Design review of a minibinder against a PfkB carbohydrate kinase domain

The starting design is a 68-residue minibinder that sits along an edge of its target, a carbohydrate kinase PfkB domain-containing protein from a Deltaproteobacteria bacterium. All structures and binding outcomes described here are computed rather than measured.

Target sequence: MNVLVVNEIEAEAFTGIKIQDLKDTRTCIKLLLERCNKTVITLGEKGLLIGEGSQMNHIPAHTVSTVSTLGAGDAFVGVMAAELCQGAIFEKSAQIANYAAAASVTRSGAQTSYLTPEILLEHPVLGESFQQWHQMS

Starting design: RILSPEALEDMVLTESEFFDRVSRLENYVTVFKLRSDGYAIAISVERETGEVYKIFRGRSGRVRVRRL

Co-folded model of the target and the binder:
Amino acid sequence: MNVLVVNEIEAEAFTGIKIQDLKDTRTCIKLLLERCNKTVITLGEKGLLIGEGSQMNHIPAHTVSTVSTLGAGDAFVGVMAAELCQGAIFEKSAQIANYAAAASVTRSGAQTSYLTPEILLEHPVLGESFQQWHQMS
Amino acid sequence: RILSPEALEDMVLTESEFFDRVSRLENYVTVFKLRSDGYAIAISVERETGEVYKIFRGRSGRVRVRRL
């Protein structure tokens, strides 16, 4: 199983399409899905656009007080890979990784090996939201 | 035909070759982050063991593999 993750700058570079709004982002992901049929475009404060085959879905960002964005992309990728390998489906894995990326920007430092679901449940800002989402999923 | 991430160590690959060869790892879940500046990263997790590999391609195209 293979998943491609890019940010907006990377998506523009690979597709040649300038992204100004979500409509442009949807055009980019359609092209990227030809290269990898499971693709995520990270949108910063706008969240994620995820695509699988012919389906796409926008996942909103979690509102948090940002301390540092250092390592947020690595947190997303590492957590997504771990959740997929544990049997989570593509969309659920992206949702957990979105929570992990949000949690990572509330911390200083780049270490993401400790952003497990257990740690997310205890996060002072995100924990209640994550618990409610996880139980309904 | 690549049997493990370690077989990629020290190869010199284009970005396209890197993506293609890492995508052919059987029994792995791989998440790629391909950058516009020529660097690329793959996190590959073996399905049966859960062993995690960080596979990265530098600007020269040289591949390094680290087991986490």

The binder's first strand pairs with the target's N-terminal strand, with backbone hydrogen bonds from binder Y28, T30 and F32 to target M1, V3 and V5. On one face, binder V29, V31, I43 and V45 cover a target helix bearing V77, A81, L84 and C85. On the other, binder E15, F19, F32 and L34 meet a patch that includes target L4, F14, R35 and C36. Binder K33 forms a salt bridge with target E10. Each design is compared with the working design, the best one up to that point.

The sequence containing K33R, S36D and I41V is predicted to bind about as tightly as the starting design, which stays in place. Arginine keeps the salt bridge to target E10 but gives up lysine's packing on target V77. Binder D36 rests against E10, bringing like charges together, and the shorter V41 loses a faint contact with target D74.

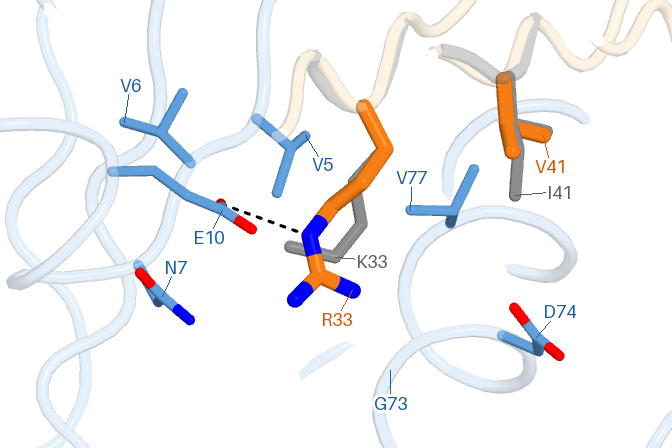
K33R and I41V near target E10, D74 and V77, with old side chains in gray, new ones in orange and target residues in blue. Each close-up shows one of several predicted models, with close polar atoms joined by dashes; the text counts only contacts that most of the models share.

The R35Y, S36T and I43L variant also seems, in the model, to bind about as strongly as the starting design, and is set aside. Threonine in the binder's loop settles against target I9, E10 and A13, which serine only grazed. Binder Y35 stays peripheral, and L43 covers target V77 and A81 as isoleucine did. Binder K33 shifts from target V77 to V5, while binder V45 loses target A81, so gains and losses may cancel.

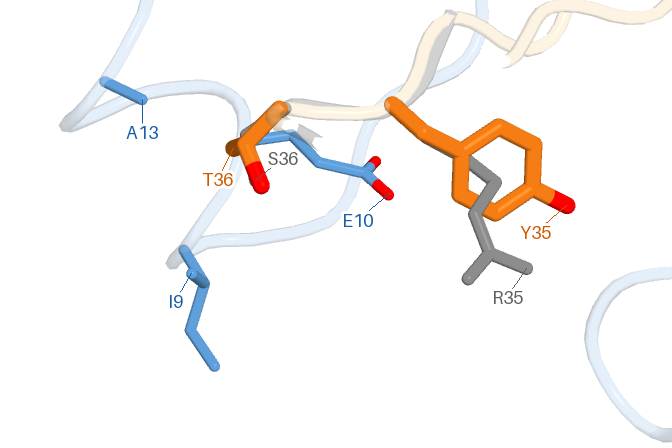
S36T and R35Y beside target I9, E10 and A13.

In the presence of E15D, F19Y and V45S, predicted binding is greatly diminished. The shorter D15 no longer reaches target F14, Y19 only brushes target R35 and C36, and S45 keeps target C85 but loses A81. Packing thins on both faces of the binder's sheet, which plausibly explains the drop, though no single substitution can be blamed.

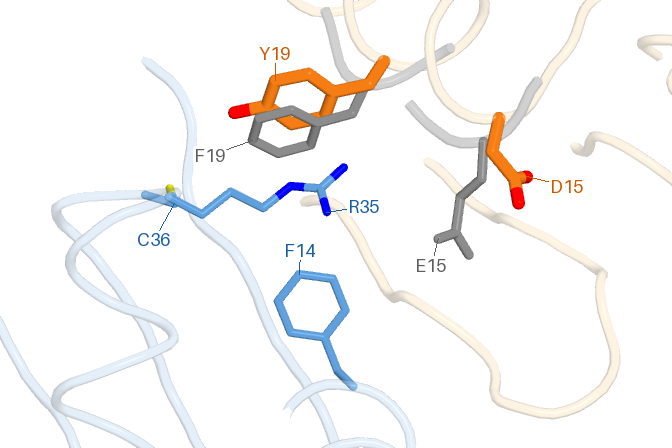
F19Y and E15D with target F14, R35 and C36.

The sequence containing E15Q alone is predicted to bind more tightly, and it becomes the working design. Glutamine, in the binder's first helix, packs on target F14 as glutamate did, and neighboring binder S16 gains a hydrogen bond to target R35. A neutral amide of the same length probably sits more comfortably against an aromatic ring than a carboxylate does.

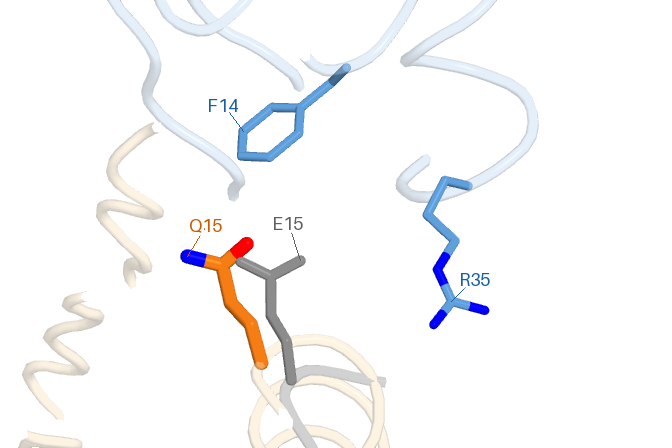
E15Q with target F14 and R35.

The Q15V variant is computed to bind about as strongly as the working design, so glutamine stays. Valine makes no steady contact with the target, yet giving up the packing on target F14 has no evident cost. Shedding glutamate's charge may therefore have mattered more than touching the ring.

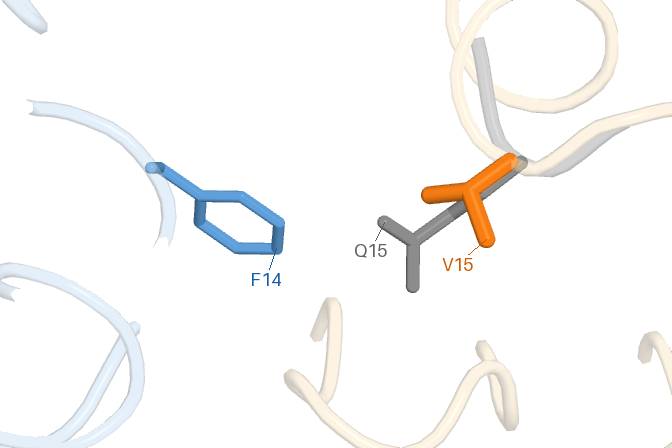
Q15V beside target F14.

With T30F, binding appears sharply diminished in the prediction. This position lies in the binder's pairing strand, and its backbone hydrogen bonds to target M1 and V3 survive. The new ring leans on target N2, while binder V31 loses its packing on target V3. A bulky group here may disturb the close fit of the two strands.

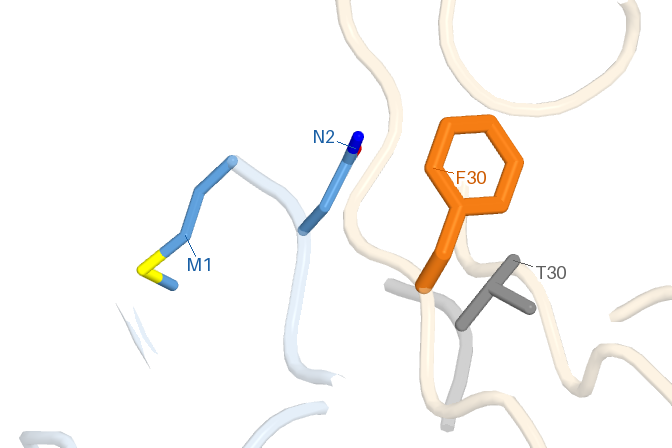
T30F with target M1 and N2.

The sequence containing Q15F, S16D and R47K is predicted to bind more loosely. Binder F15 finds no steady contact with target F14, while D16 turns the hydrogen bond to target R35 into a salt bridge. Binder K47 stays at the margin near target C85, and binder S36 loses its packing on target E10. The new charge pair is not enough to carry this combination.

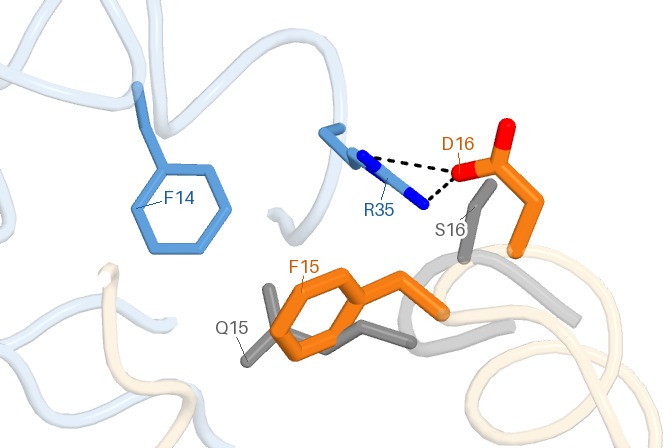
Q15F and S16D with target F14 and R35.

The modelled V29F variant binds far less strongly than the working design. Valine, in the binder's first strand, fits against target M1 and L84, whereas phenylalanine keeps only M1. The space between the target's strand and helix probably suits a compact branched side chain better than a ring.

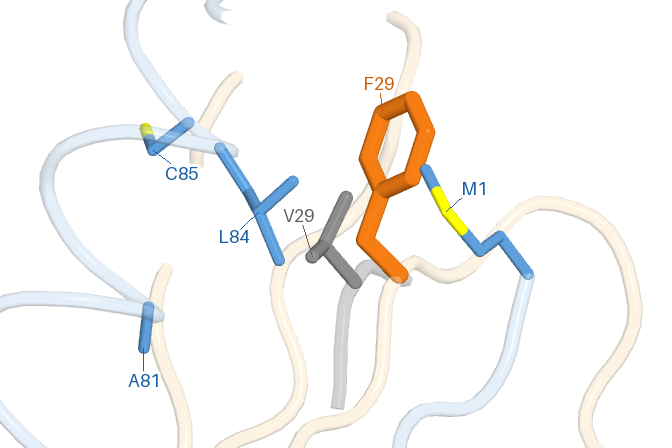
V29F among target M1, A81, L84 and C85.

In the presence of L13I, R35H and R47K, predicted binding appears unaffected, and none is kept. Binder position 13 has no steady target contact with either residue, and position 47 remains marginal. Histidine only grazes target E10, where the binder's arginine packed, and binder Q15 slips off target F14. These contacts look dispensable in this combination.

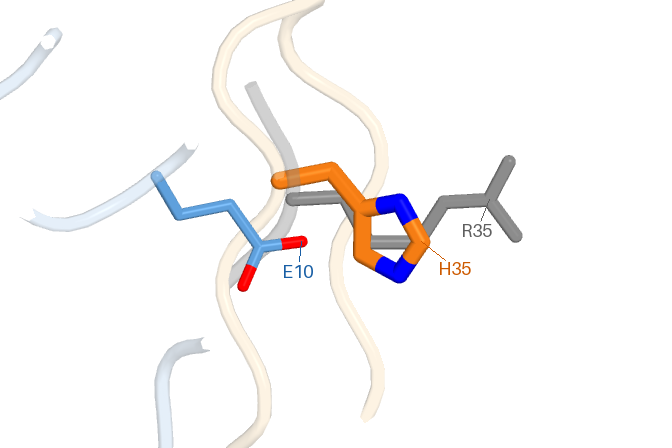
Binder substitution R35H near target E10.

The sequence containing V22I, L34M and I41T is expected to bind with unchanged tightness and is not carried forward. Methionine preserves leucine's packing on target L4 and F14 and adds a backbone hydrogen bond to target V5, suggesting that either nonpolar chain can serve. Binder I22 stays barely within reach of target N2, T41 has no steady contact, and Q15 again leaves target F14.

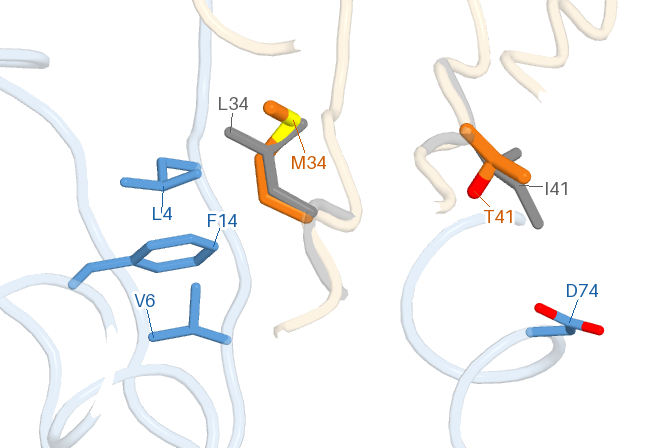
L34M and I41T with target L4, V6, F14 and D74.

The F32W variant seems, by computation, to bind much less strongly than the working design. Tryptophan retains the strand pairing and the packing on target N2 and L4, and even adds a hydrogen bond to N2 and contact with V3. However, binder Q15, S16 and F19 lose their respective contacts with target F14, R35 and C36. The larger ring may be wedging the binder's helix away from the target.

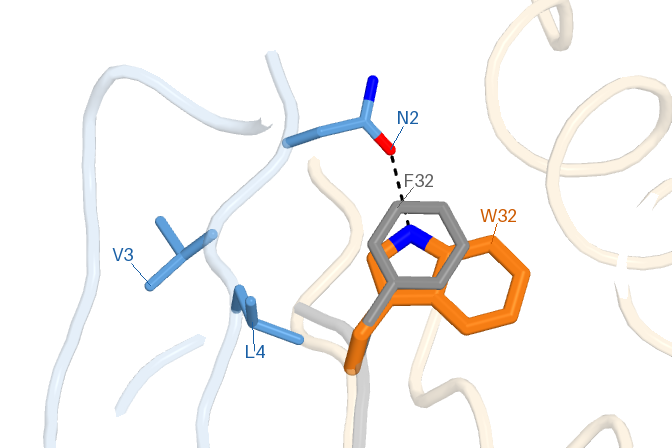
F32W against target N2, V3 and L4.

With T30W, predicted binding is greatly diminished. Tryptophan rests on target N2, as phenylalanine did here, but the backbone hydrogen bond to target M1 is lost, along with binder S36's packing on target E10. Both aromatic replacements fare badly, which suggests that this part of the pairing strand has little tolerance for bulk.

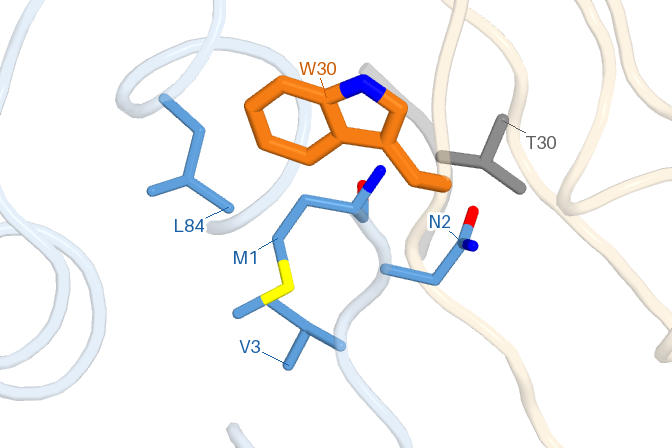
T30W with target M1, N2, V3 and L84.

The sequence containing Q15G, S16G and R35L is predicted to bind far more loosely. The glycines remove the contacts with target F14 and R35, binder F19 loses target C36, and binder L35 only skims target E10. Consecutive glycines also tend to destabilize a helix, which could contribute, although the three effects cannot be separated.

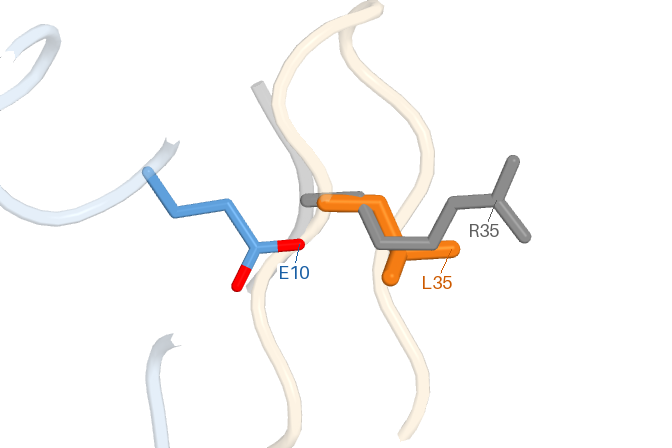
Binder substitution R35L near target E10.

The D20T, I41L and E46W variant is modelled as binding about as strongly as the working design, which is retained. Threonine removes binder D20's salt bridge to target R35, and binder S16's hydrogen bond to that arginine goes too. Binder L41 and W46 remain on the fringes of target D74 and C85, respectively. The polar links to target R35 apparently count for little here.

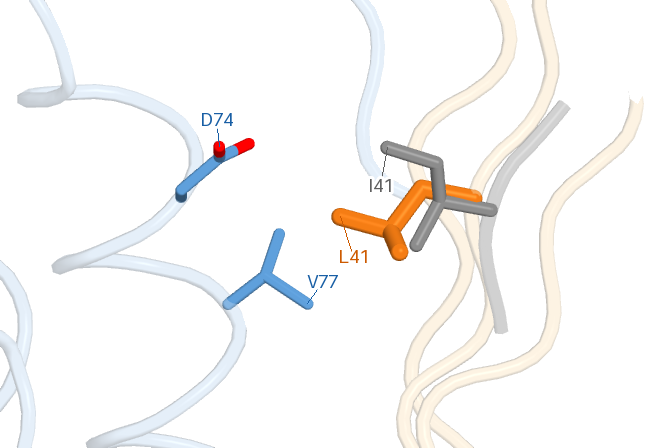
I41L near target D74 and V77.

In the presence of Y28L, K33F and S36V, computed binding falls steeply. Binder L28 keeps the backbone bond to target M1, and V36 packs on target E10 and A13. Binder F33 lies on target V5 and V77 but cannot form lysine's salt bridge to E10, which binder R35 now makes instead. A ring in place of a positive charge near target E10 and D74 is a plausible cause, though it is not tested alone.

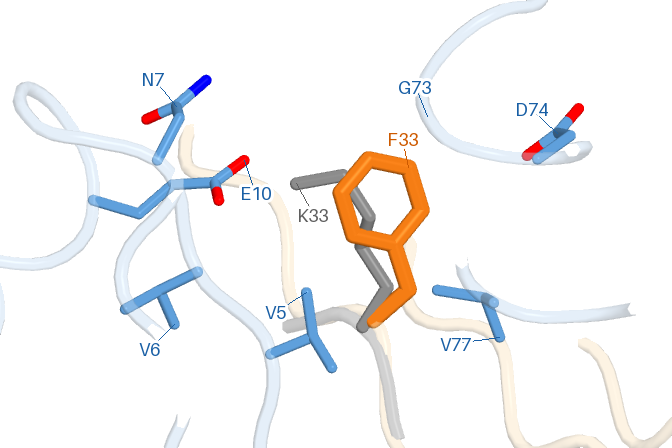
K33F among target V5, E10, D74, V77 and their neighbors.

The sequence containing I41M, V45I and E46R is predicted to bind more tightly and becomes the working design, with Q15 retained. All three substitutions lie in the binder's second strand. Methionine reaches target D74 and V77, where isoleucine only brushed D74, and I45 adds target A82 to the contacts with A81 and C85. Binder R46 hardly meets the target. Fuller coverage of the target helix is a likely explanation, but the gain belongs to the set.

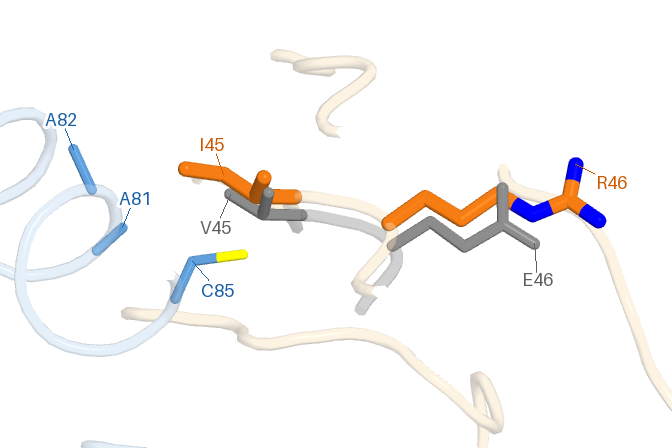
V45I and E46R with target A81, A82 and C85.

The Q15K variant is computed to bind less strongly than this working design. Lysine makes no steady contact with target F14, and binder R35 loses its packing on target E10, although binder S36 gains a backbone hydrogen bond there. Valine lost the F14 contact without penalty, so the charge may be the problem, consistent with glutamine also outperforming glutamate.

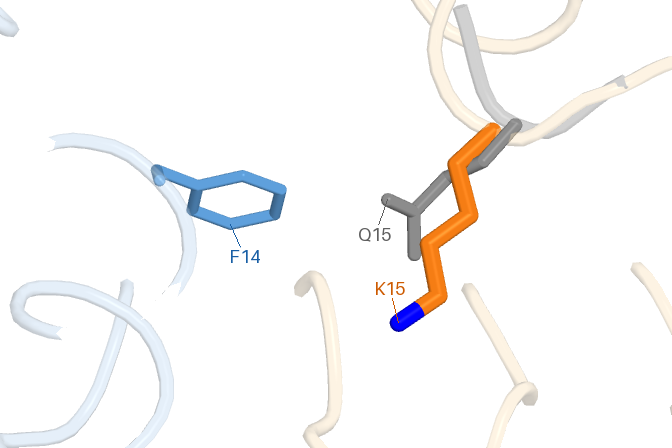
Q15K beside target F14.

With S16K, predicted binding appears unaffected, and serine stays. Lysine barely meets target R35, so serine's hydrogen bond disappears, as does the salt bridge from binder D20. Once again, the polar contacts to this target arginine seem expendable.

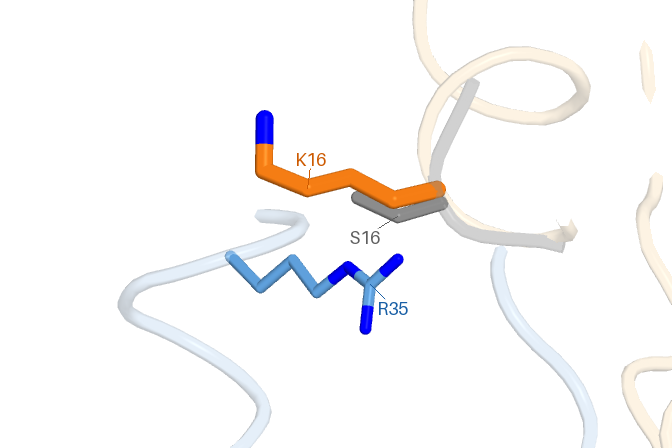
S16K near target R35.

The best design overall carries E15Q, I41M, V45I and E46R. It is predicted to bind far better than the starting design, and its modelled interface is a confident one.

Final design: RILSPEALEDMVLTQSEFFDRVSRLENYVTVFKLRSDGYAMAISIRRETGEVYKIFRGRSGRVRVRRL

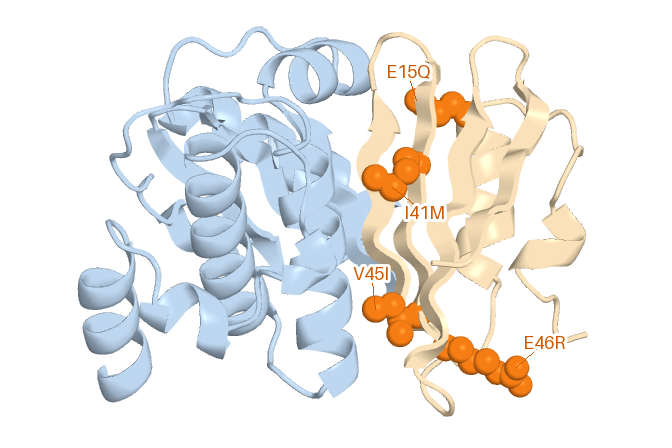
The whole final complex, with the target in pale blue, the binder in pale orange and side chains that differ from the start as orange spheres.

The predictions favor a binder that pairs closely with target M1, V3 and V5 through the backbone of positions 28, 30 and 32. Along that strand they favor compact valine at 29, threonine at 30 and phenylalanine at 32. Aromatic rings at 29 or 30 and tryptophan at 32 are the clearest things to avoid, since each alone brings a large predicted loss.

Against the target helix from D74 to C85, the models favor nonpolar coverage from binder V31, M41, I43 and I45, with M41 and I45 supported only as part of a set with R46. On the other face, they favor keeping binder F19 against target R35 and C36, and leucine or methionine at 34 against target L4 and F14. Binder position 15 does best with neutral glutamine or valine rather than glutamate or lysine, and paired glycines at 15 and 16 are best avoided, though they are seen only alongside another substitution.

A positive side chain at binder position 33 also appears favored, on similarly indirect evidence, and in the final model its salt bridge is to target D74 rather than E10. The polar contacts from binder positions 16 and 20 to target R35 can be lost with little predicted cost, so the fit of the paired strand and the packing on either side take priority.